# Editing a helical minibinder against a DUF5655 domain

The binder in this study covers a stretch of β-strands, and the loops around them, on a DUF5655 domain-containing protein from Pedobacter quisquiliarum. This surface mixes nonpolar side chains with polar and charged ones. The binder, a minibinder of 89 residues, meets it mainly through helix 1, with further contacts from helices 2 and 3 and a loop.

Target sequence: MTNMVFNDPQLAEFLSRKSAHSKLLLAHLVSAFDEIGEVHVHATKTMVGFRRRRNFAYIIQFGKGFIDFLLPFKEPFEDNLCFRKISQLPGEQTYNHHIRIMAAEDINEEVRFYMQKAYGLAD

Starting binder sequence: SDEAEAERIYHLGLIVLGLENELERYLVEDRGLAPAKAFKTAESVVSENWDAAFEAVASLAGPGSDEISVDDFNSVLAALKKLGDEAIQ

Here is the predicted structure of the unmutated complex.
Amino acid sequence: MTNMVFNDPQLAEFLSRKSAHSKLLLAHLVSAFDEIGEVHVHATKTMVGFRRRRNFAYIIQFGKGFIDFLLPFKEPFEDNLCFRKISQLPGEQTYNHHIRIMAAEDINEEVRFYMQKAYGLAD
Amino acid sequence: SDEAEAERIYHLGLIVLGLENELERYLVEDRGLAPAKAFKTAESVVSENWDAAFEAVASLAGPGSDEISVDDFNSVLAALKKLGDEAIQ
Repeated sequence: MTNMVFNDPQLAEFLSRKSAHSKLLLAHLVSAFDEIGEVHVHATKTMVGFRRRRNFAYIIQFGKGFIDFLLPFKEPFEDNLCFRKISQLPGEQTYNHHIRIMAAEDINEEVRFYMQKAYGLAD
Repeated sequence: SDEAEAERIYHLGLIVLGLENELERYLVEDRGLAPAKAFKTAESVVSENWDAAFEAVASLAGPGSDEISVDDFNSVLAALKKLGDEAIQ
């Protein structure tokens, strides 16, 4: 799965300008989703998306030592340490839950729980 | 369809969120703000200018599209950086 992600020409082109570390973090995140179920990983010119029938997760920023990973839900899950912020776009009902991943261990039990929840809602 | 249009609008909004996060990074790394101050400043600048930022992104993407080039992204970011610089003066 990880090698297939990097062999996609559009995704490979997107990732060609990202740090080695942030690409490794993407691979860890993809591996964590593979443990949950089938996911199509794709890139736009500025983002990475995770899709079943529709997108259910995004990476909106690749830093040198981190990725900003985003899970949209219809309700805010406040009081969770894994979310650096929860934002709601103007005029939208969706709450965007932001998780900054800096190392593989940041994809912990709490993060995996919400990844599973997002995956299940995208069925 | 209405669902496709809603998704397109949502994705354009996500690009603006990406711009907010890049502004936050700029304020920390290039302007030396404390992380909490940079977070709040970026949030305020983008929220106060949301309509303008969204319309700029939507215009650059063009009809029926939810993608902009990296160069166009950086152009909108440059405008937001100027507003961020003004906000911290």

All structures and binding effects described here are computed, and none has been measured. Each variant makes one edit to the parent sequence, meaning the best design so far, and is compared with it.

## 1. Position 73, helix 3

The first variant has arginine in place of Phe73 and is a better predicted binder. Both side chains rest against the target's Thr46, but arginine exchanges an aromatic ring for a flexible chain with a charged tip, which may suit this polar loop.

Elsewhere, the binder's Arg25 meets target Phe66, and its Glu67 gains a hydrogen bond to the backbone of target Lys45, while its Asn21 and Glu22 lose contacts with target Gln61. With gains and losses this scattered, no single contact explains the result. Arg73 enters the parent sequence.

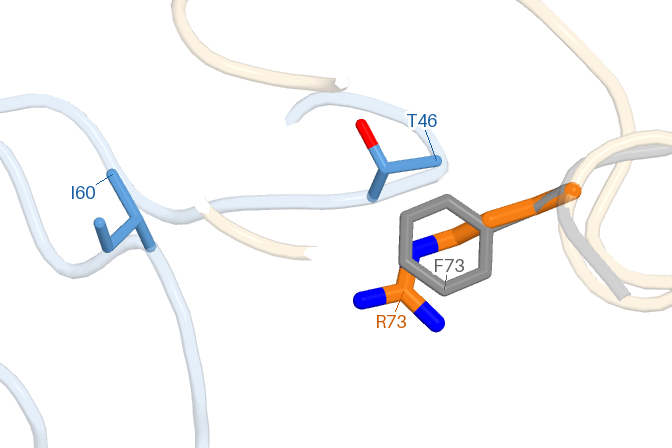
Arginine (orange) in place of Phe73 (gray), with target residues Thr46 and Ile60 in blue. Dashes in these pictures mark polar contacts in a single prediction; some don't hold up in repeat predictions, and the text doesn't count them.

## 2. Position 10, helix 1

Phenylalanine in place of Tyr10 is predicted to be tolerated, with no clear change. The tyrosine lies against the target's Tyr58, Leu89, Thr94 and Asn96, and hydrogen-bonds to Asn96. Phenylalanine lacks the hydroxyl and loses that bond, but keeps those neighbours and adds target Pro72. The binder's Leu14 also reaches target Leu70. The bond seems dispensable, or else the extra nonpolar contact offsets it. Tyr10 stays.

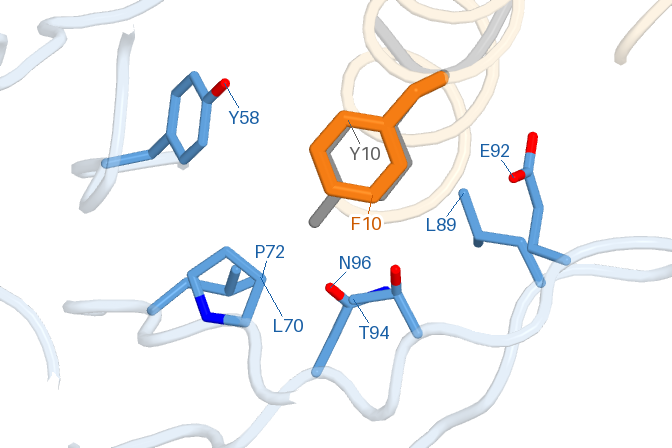
Phenylalanine in place of Tyr10, among target Tyr58, Pro72, Leu89, Thr94 and Asn96.

## 3. Position 21, helix 1

With lysine in place of Asn21, the variant is a far poorer predicted binder. Asparagine hydrogen-bonds to the target's Asp68 and Lys85. With lysine, these bonds disappear and the binder shifts on the target, leaving the new positive charge near target Lys74. The binder's Arg25 loses target Phe66, and its Glu67 loses target Thr44 and Lys45.

Lysine might seem a natural partner for Asp68, but the site also has basic residues, and a long, positive side chain probably cannot fit among them. The edit is dropped.

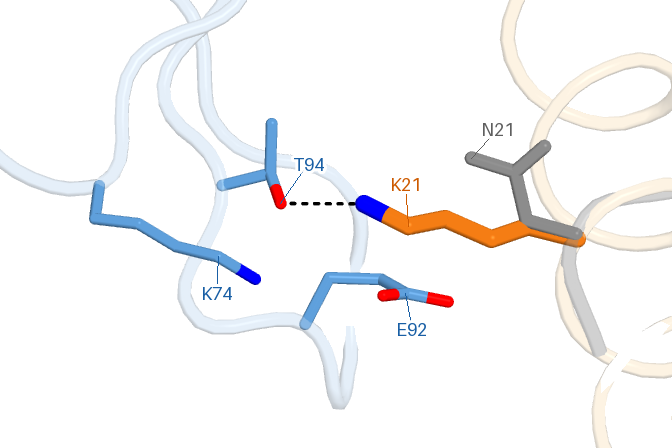
Lysine in place of Asn21, with the old binder laid onto the new pose, near target Lys74, Glu92 and Thr94.

## 4. Position 21, helix 1

Serine in place of Asn21 is predicted to be advantageous. Its hydroxyl preserves the hydrogen bond to target Asp68, and the residue now touches target Gln61, although the bond to target Lys85 goes. New salt bridges join the binder's Glu24 to target Arg100 and its Glu43 to target Lys85.

A plausible reading is that a small, neutral side chain satisfies Asp68 while leaving room for the surrounding charges to pair. Ser21 is carried forward.

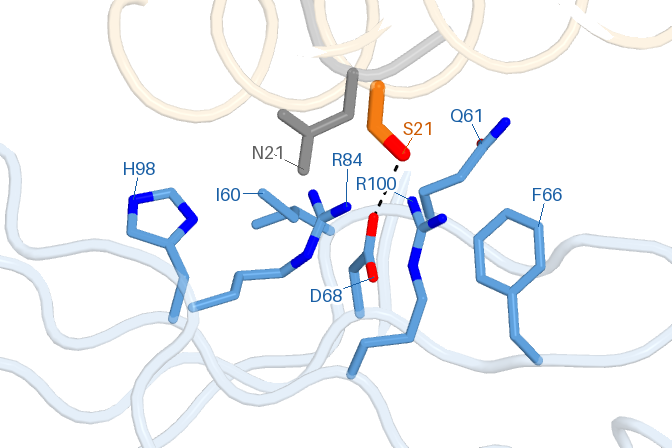
Serine in place of Asn21, near target Gln61, Asp68, Arg84 and Arg100.

## 5. Position 14, helix 1

Asparagine in place of Leu14 is predicted to be damaging. Leucine fits against the target's Met47 and Tyr58. Asparagine keeps Met47 and hydrogen-bonds to target Asn96, but loses Tyr58. The binder's Leu17 picks up target His98.

An amide gives up water to enter a nonpolar patch, and the new bond apparently fails to repay that cost and the lost aromatic contact. The parent sequence keeps Leu14.

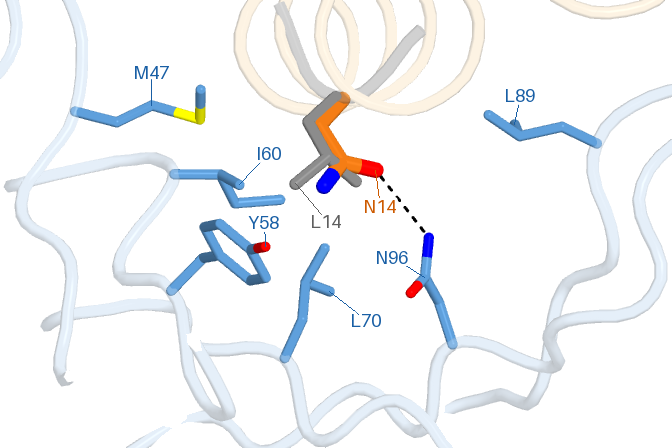
Asparagine in place of Leu14, beside target Met47, Tyr58 and Asn96.

## 6. Position 24, helix 1

A poorer predicted binder results from serine in place of Glu24. Glutamate forms salt bridges with the target's Arg84 and Arg100, whereas serine only grazes Arg84. Serine has neither the charge nor the reach to pair with these arginines, which is the likely reason for the decline. Glu24 is retained.

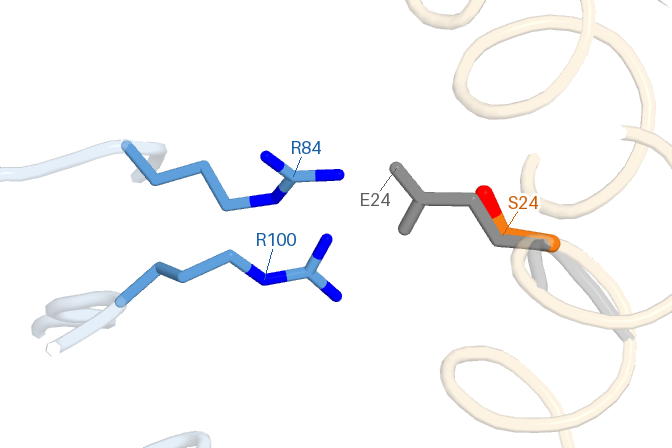
Serine in place of Glu24, facing target Arg84 and Arg100.

## 7. Position 17, helix 1

Glutamine in place of Leu17 is predicted to be neutral. Leucine touches target Leu89. Glutamine lies instead against the target's Ile60 and His98 and hydrogen-bonds to its Ser87 and Asn96. The binder's Tyr10 gains contact with target Glu92, while Arg73 loses a hydrogen bond that it makes to target Gln61 in the parent sequence.

Because hydrogen bonds at an interface replace bonds to water, they may bring little net benefit. Leu17 remains.

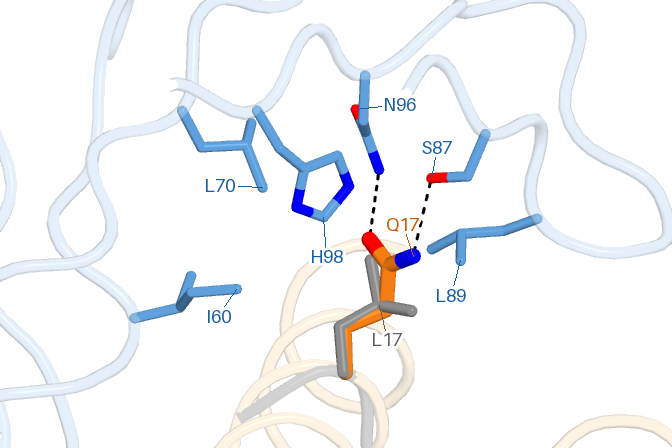
Glutamine in place of Leu17, among target Ile60, Ser87, Leu89, Asn96 and His98.

## 8. Position 25, helix 1

Glutamate in place of Arg25 gives a better predicted binder. Arginine leans on target Phe66. Glutamate keeps that contact, adds target Gly63 and accepts a hydrogen bond from the backbone of target Lys64.

The edit also reverses the charge beside a loop that carries a lysine. Although no salt bridge appears, removing a positive charge and supplying a negative one may matter more than any individual contact. Glu25 joins the parent sequence.

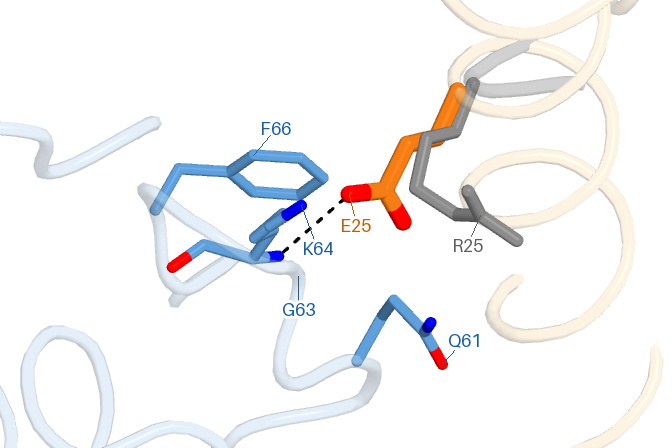
Glutamate in place of Arg25, beside target Gly63, Lys64 and Phe66.

## 9. Position 17, helix 1

Phenylalanine in place of Leu17 leaves predicted binding about the same. The ring keeps leucine's contact with target Leu89 and extends to target Ser87 and His98. Since both an amide and an aromatic ring are accommodated, this site appears roomy and undemanding. The parent sequence is unchanged.

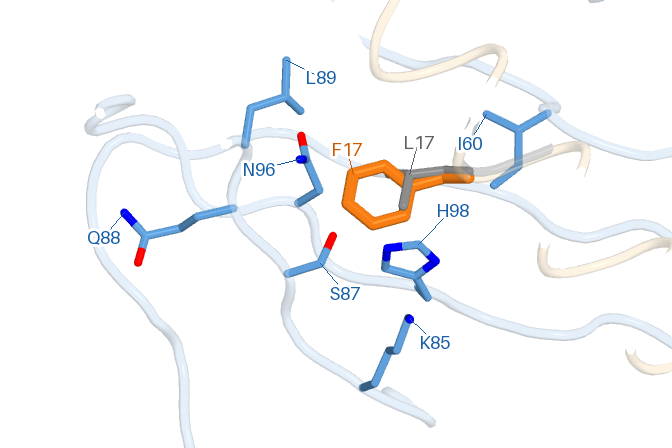
Phenylalanine in place of Leu17, near target Ser87, Leu89 and His98.

## 10. Position 43, helix 2

Aspartate in place of Glu43 is predicted to be tolerated. Either acid forms a salt bridge with target Lys85, whose flexible side chain can presumably adjust to a shorter partner. Glu43 is kept.

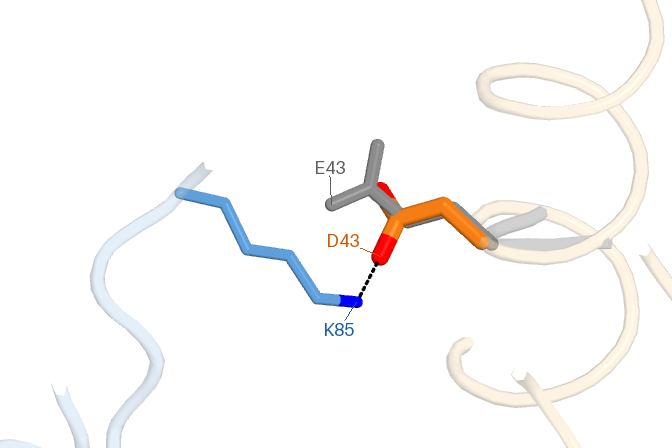
Aspartate in place of Glu43, opposite target Lys85.

## 11. Position 50, helix 2

Arginine in place of Trp50 has no clear effect on predicted binding. Tryptophan covers the target's Leu89 and Pro90, while arginine holds only Pro90. The binder's Leu14 and Leu17 gain target Leu70 and His98, respectively, and its Glu22 loses a hydrogen bond to target Gln61. The large ring appears unnecessary, perhaps because arginine's long chain supplies some of the same cover. Trp50 stays.

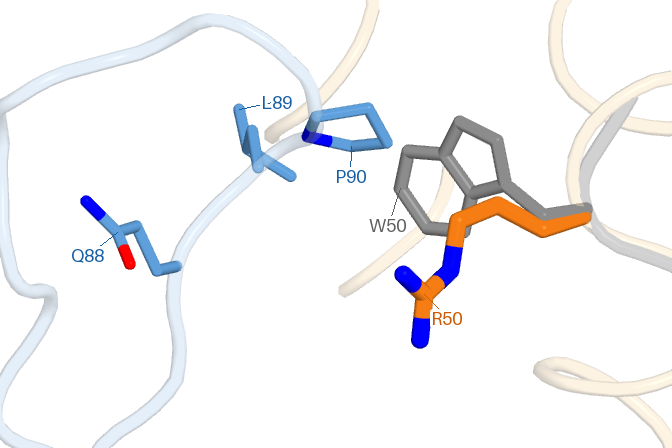
Arginine in place of Trp50, by target Leu89 and Pro90.

## 12. Position 22, helix 1

The variant with lysine in place of Glu22 is neither a better nor a poorer predicted binder. Lysine still touches target Gln61, but loses glutamate's hydrogen bond to it and sits near the like charge of target Lys18. The binder's Arg73 also loses its bond to Gln61. The binder's Glu25 forms one instead, leaving target Gly63, and this exchange of partners may cushion the charge reversal. Glu22 remains.

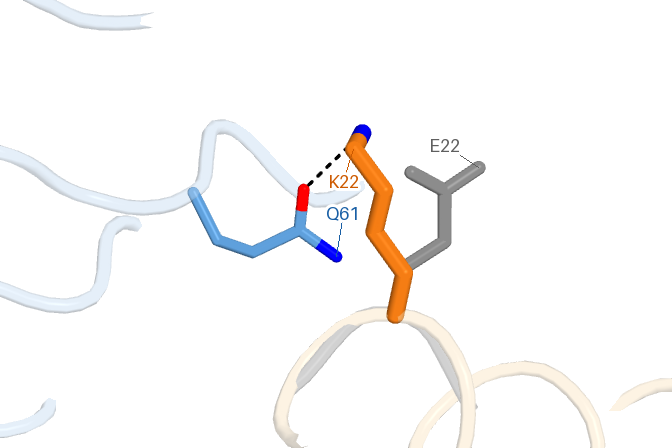
Lysine in place of Glu22, next to target Gln61.

## 13. Position 29, helix 1

Aspartate in place of Glu29 is predicted to make little difference. Glutamate only brushes target Lys64, and the shorter aspartate has no consistent contact with the target. There seems to be little to lose here, and the edit is not kept.

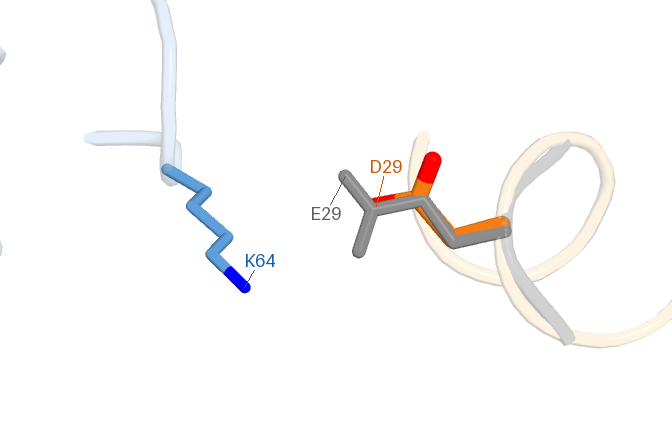
Aspartate in place of Glu29, with target Lys64.

## 14. Position 18, helix 1

Methionine in place of Gly18 makes a poorer predicted binder. Glycine, which has no side chain, makes only faint contact with the target's Ile60 and Gln61. Methionine presses against target Thr46, Met47 and Ile60. However, the binder's Glu22 loses Gln61 and its Arg73 loses Thr46, although its Glu25 gains a hydrogen bond to Gln61.

The added bulk probably crowds out its neighbours, so filling an apparent gap need not help. Gly18 is retained.

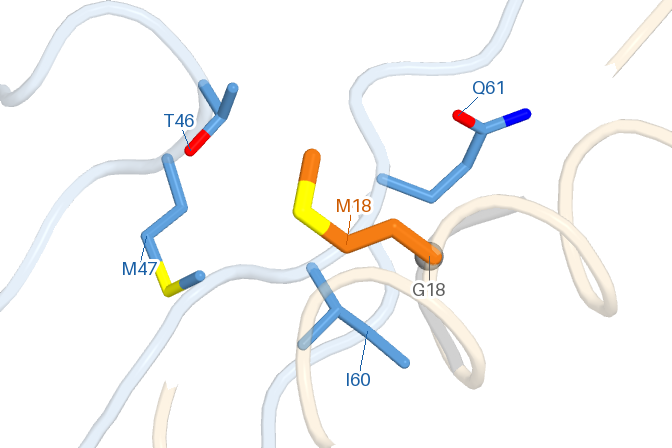
Methionine in place of Gly18, among target Thr46, Met47, Ile60 and Gln61.

## 15. Position 10, helix 1

Glutamine in place of Tyr10 is predicted to be tolerated. It preserves the hydrogen bond to target Asn96 but gives up the ring's packing, including that against target Tyr58 and Leu89. The binder's Ile9, Leu14 and Leu17 gain target Glu92, Leu70 and His98, respectively. Leu17 loses target Leu89, and the binder's Glu22 loses its bond to target Gln61.

Taken with phenylalanine, this suggests that either the ring or the hydrogen bond can go, with neighbours perhaps compensating. Tyr10 stays.

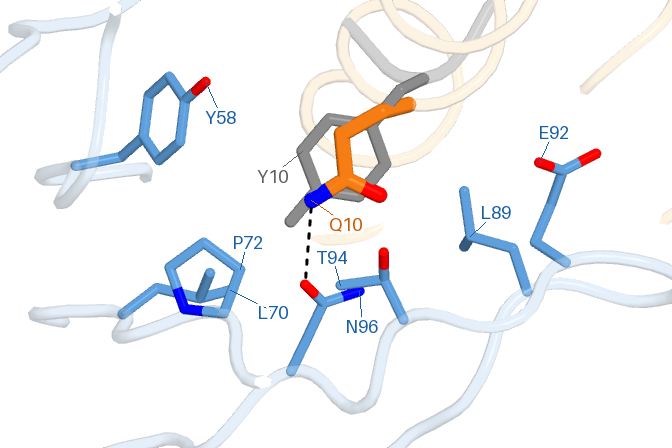
Glutamine in place of Tyr10, near target Tyr58, Leu89, Thr94 and Asn96.

## 16. Position 25, helix 1

With aspartate in place of Glu25, predicted binding is essentially unchanged. The shorter acid still touches target Phe66, but loses target Gly63 and the backbone bond to target Lys64. The binder's Glu22 also loses its bond to target Gln61. This supports the inference that glutamate's advantage over arginine comes more from charge than from the backbone bond. Glu25 is kept.

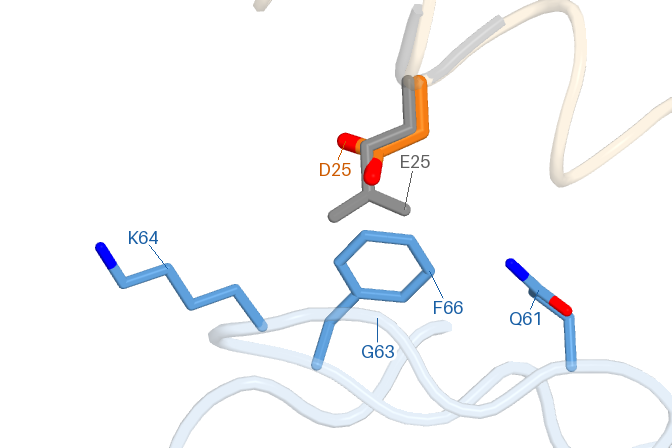
Aspartate in place of Glu25, beside target Gly63, Lys64 and Phe66.

## 17. Position 10, helix 1

Phenylalanine in place of Tyr10, now in the updated parent sequence, is predicted to be neutral. The ring keeps target Tyr58 and Leu89 and adds target Pro72, while losing target Thr94 and Asn96. The binder's Leu14 again reaches target Leu70. The hydroxyl looks optional in both backgrounds, and Tyr10 remains.

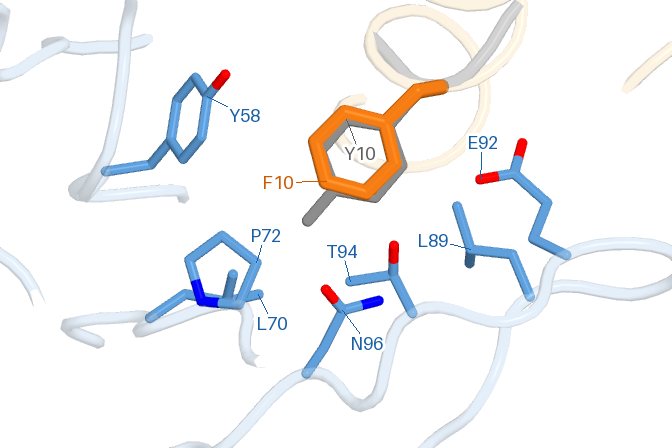
Phenylalanine in place of Tyr10, with target Tyr58, Pro72, Leu89, Thr94 and Asn96.

## 18. Position 65, loop

Asparagine in place of Ser65 is predicted to be tolerated. Neither residue makes lasting contact with the target, so this exchange of small polar side chains says little about the interface. Ser65 stays.

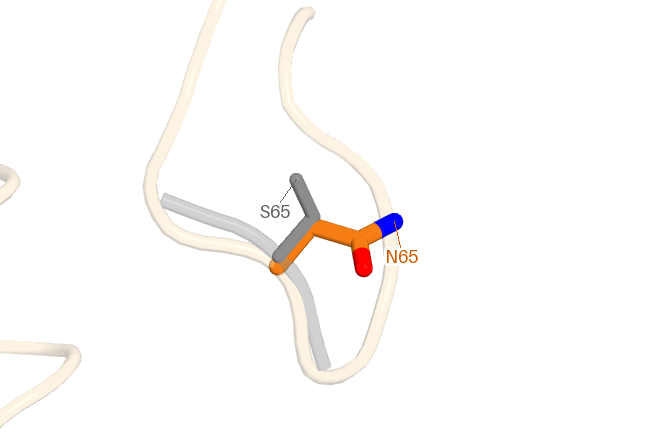
Asparagine in place of Ser65, with no target residue close enough to be drawn.

## The resulting design

The best design is variant 8, which carries Ser21, Glu25 and Arg73. It is a far better predicted binder than the starting design, and its interface is modelled with confidence.

Final binder sequence: SDEAEAERIYHLGLIVLGLESELEEYLVEDRGLAPAKAFKTAESVVSENWDAAFEAVASLAGPGSDEISVDDRNSVLAALKKLGDEAIQ

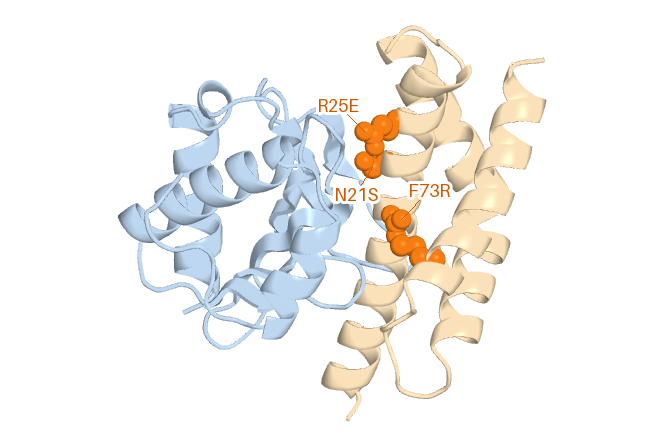
The whole final complex, with the target pale blue, the binder pale orange and the side chains that differ from the start as orange spheres.

## What this target wants from a binder

The predictions favor a helix with a nonpolar anchor and an acidic stretch. The binder's Leu14 supplies the anchor against target Met47 and Tyr58, supported by its Tyr10 and His11, the latter untested. Binder position 24 favors glutamate, paired with target Arg84 and Arg100, and position 25 favors either acid beside the target's Lys64 loop. The binder's Glu20, also untested, and an acid at position 43 pair with target Lys85.

Between anchor and acids, the predictions favor small residues: glycine at binder position 18 and serine at 21, bonded to target Asp68. On helix 3, arginine is preferred to phenylalanine at position 73, beside target Thr46. Binder positions 10, 17, 22, 29, 50 and 65 accept the substitutions tried without a predicted gain.

The computed outcomes argue most strongly against lysine at binder position 21. They also argue against a polar amide at 14, methionine's bulk at 18, the loss of the acid at 24 and a return to arginine at 25.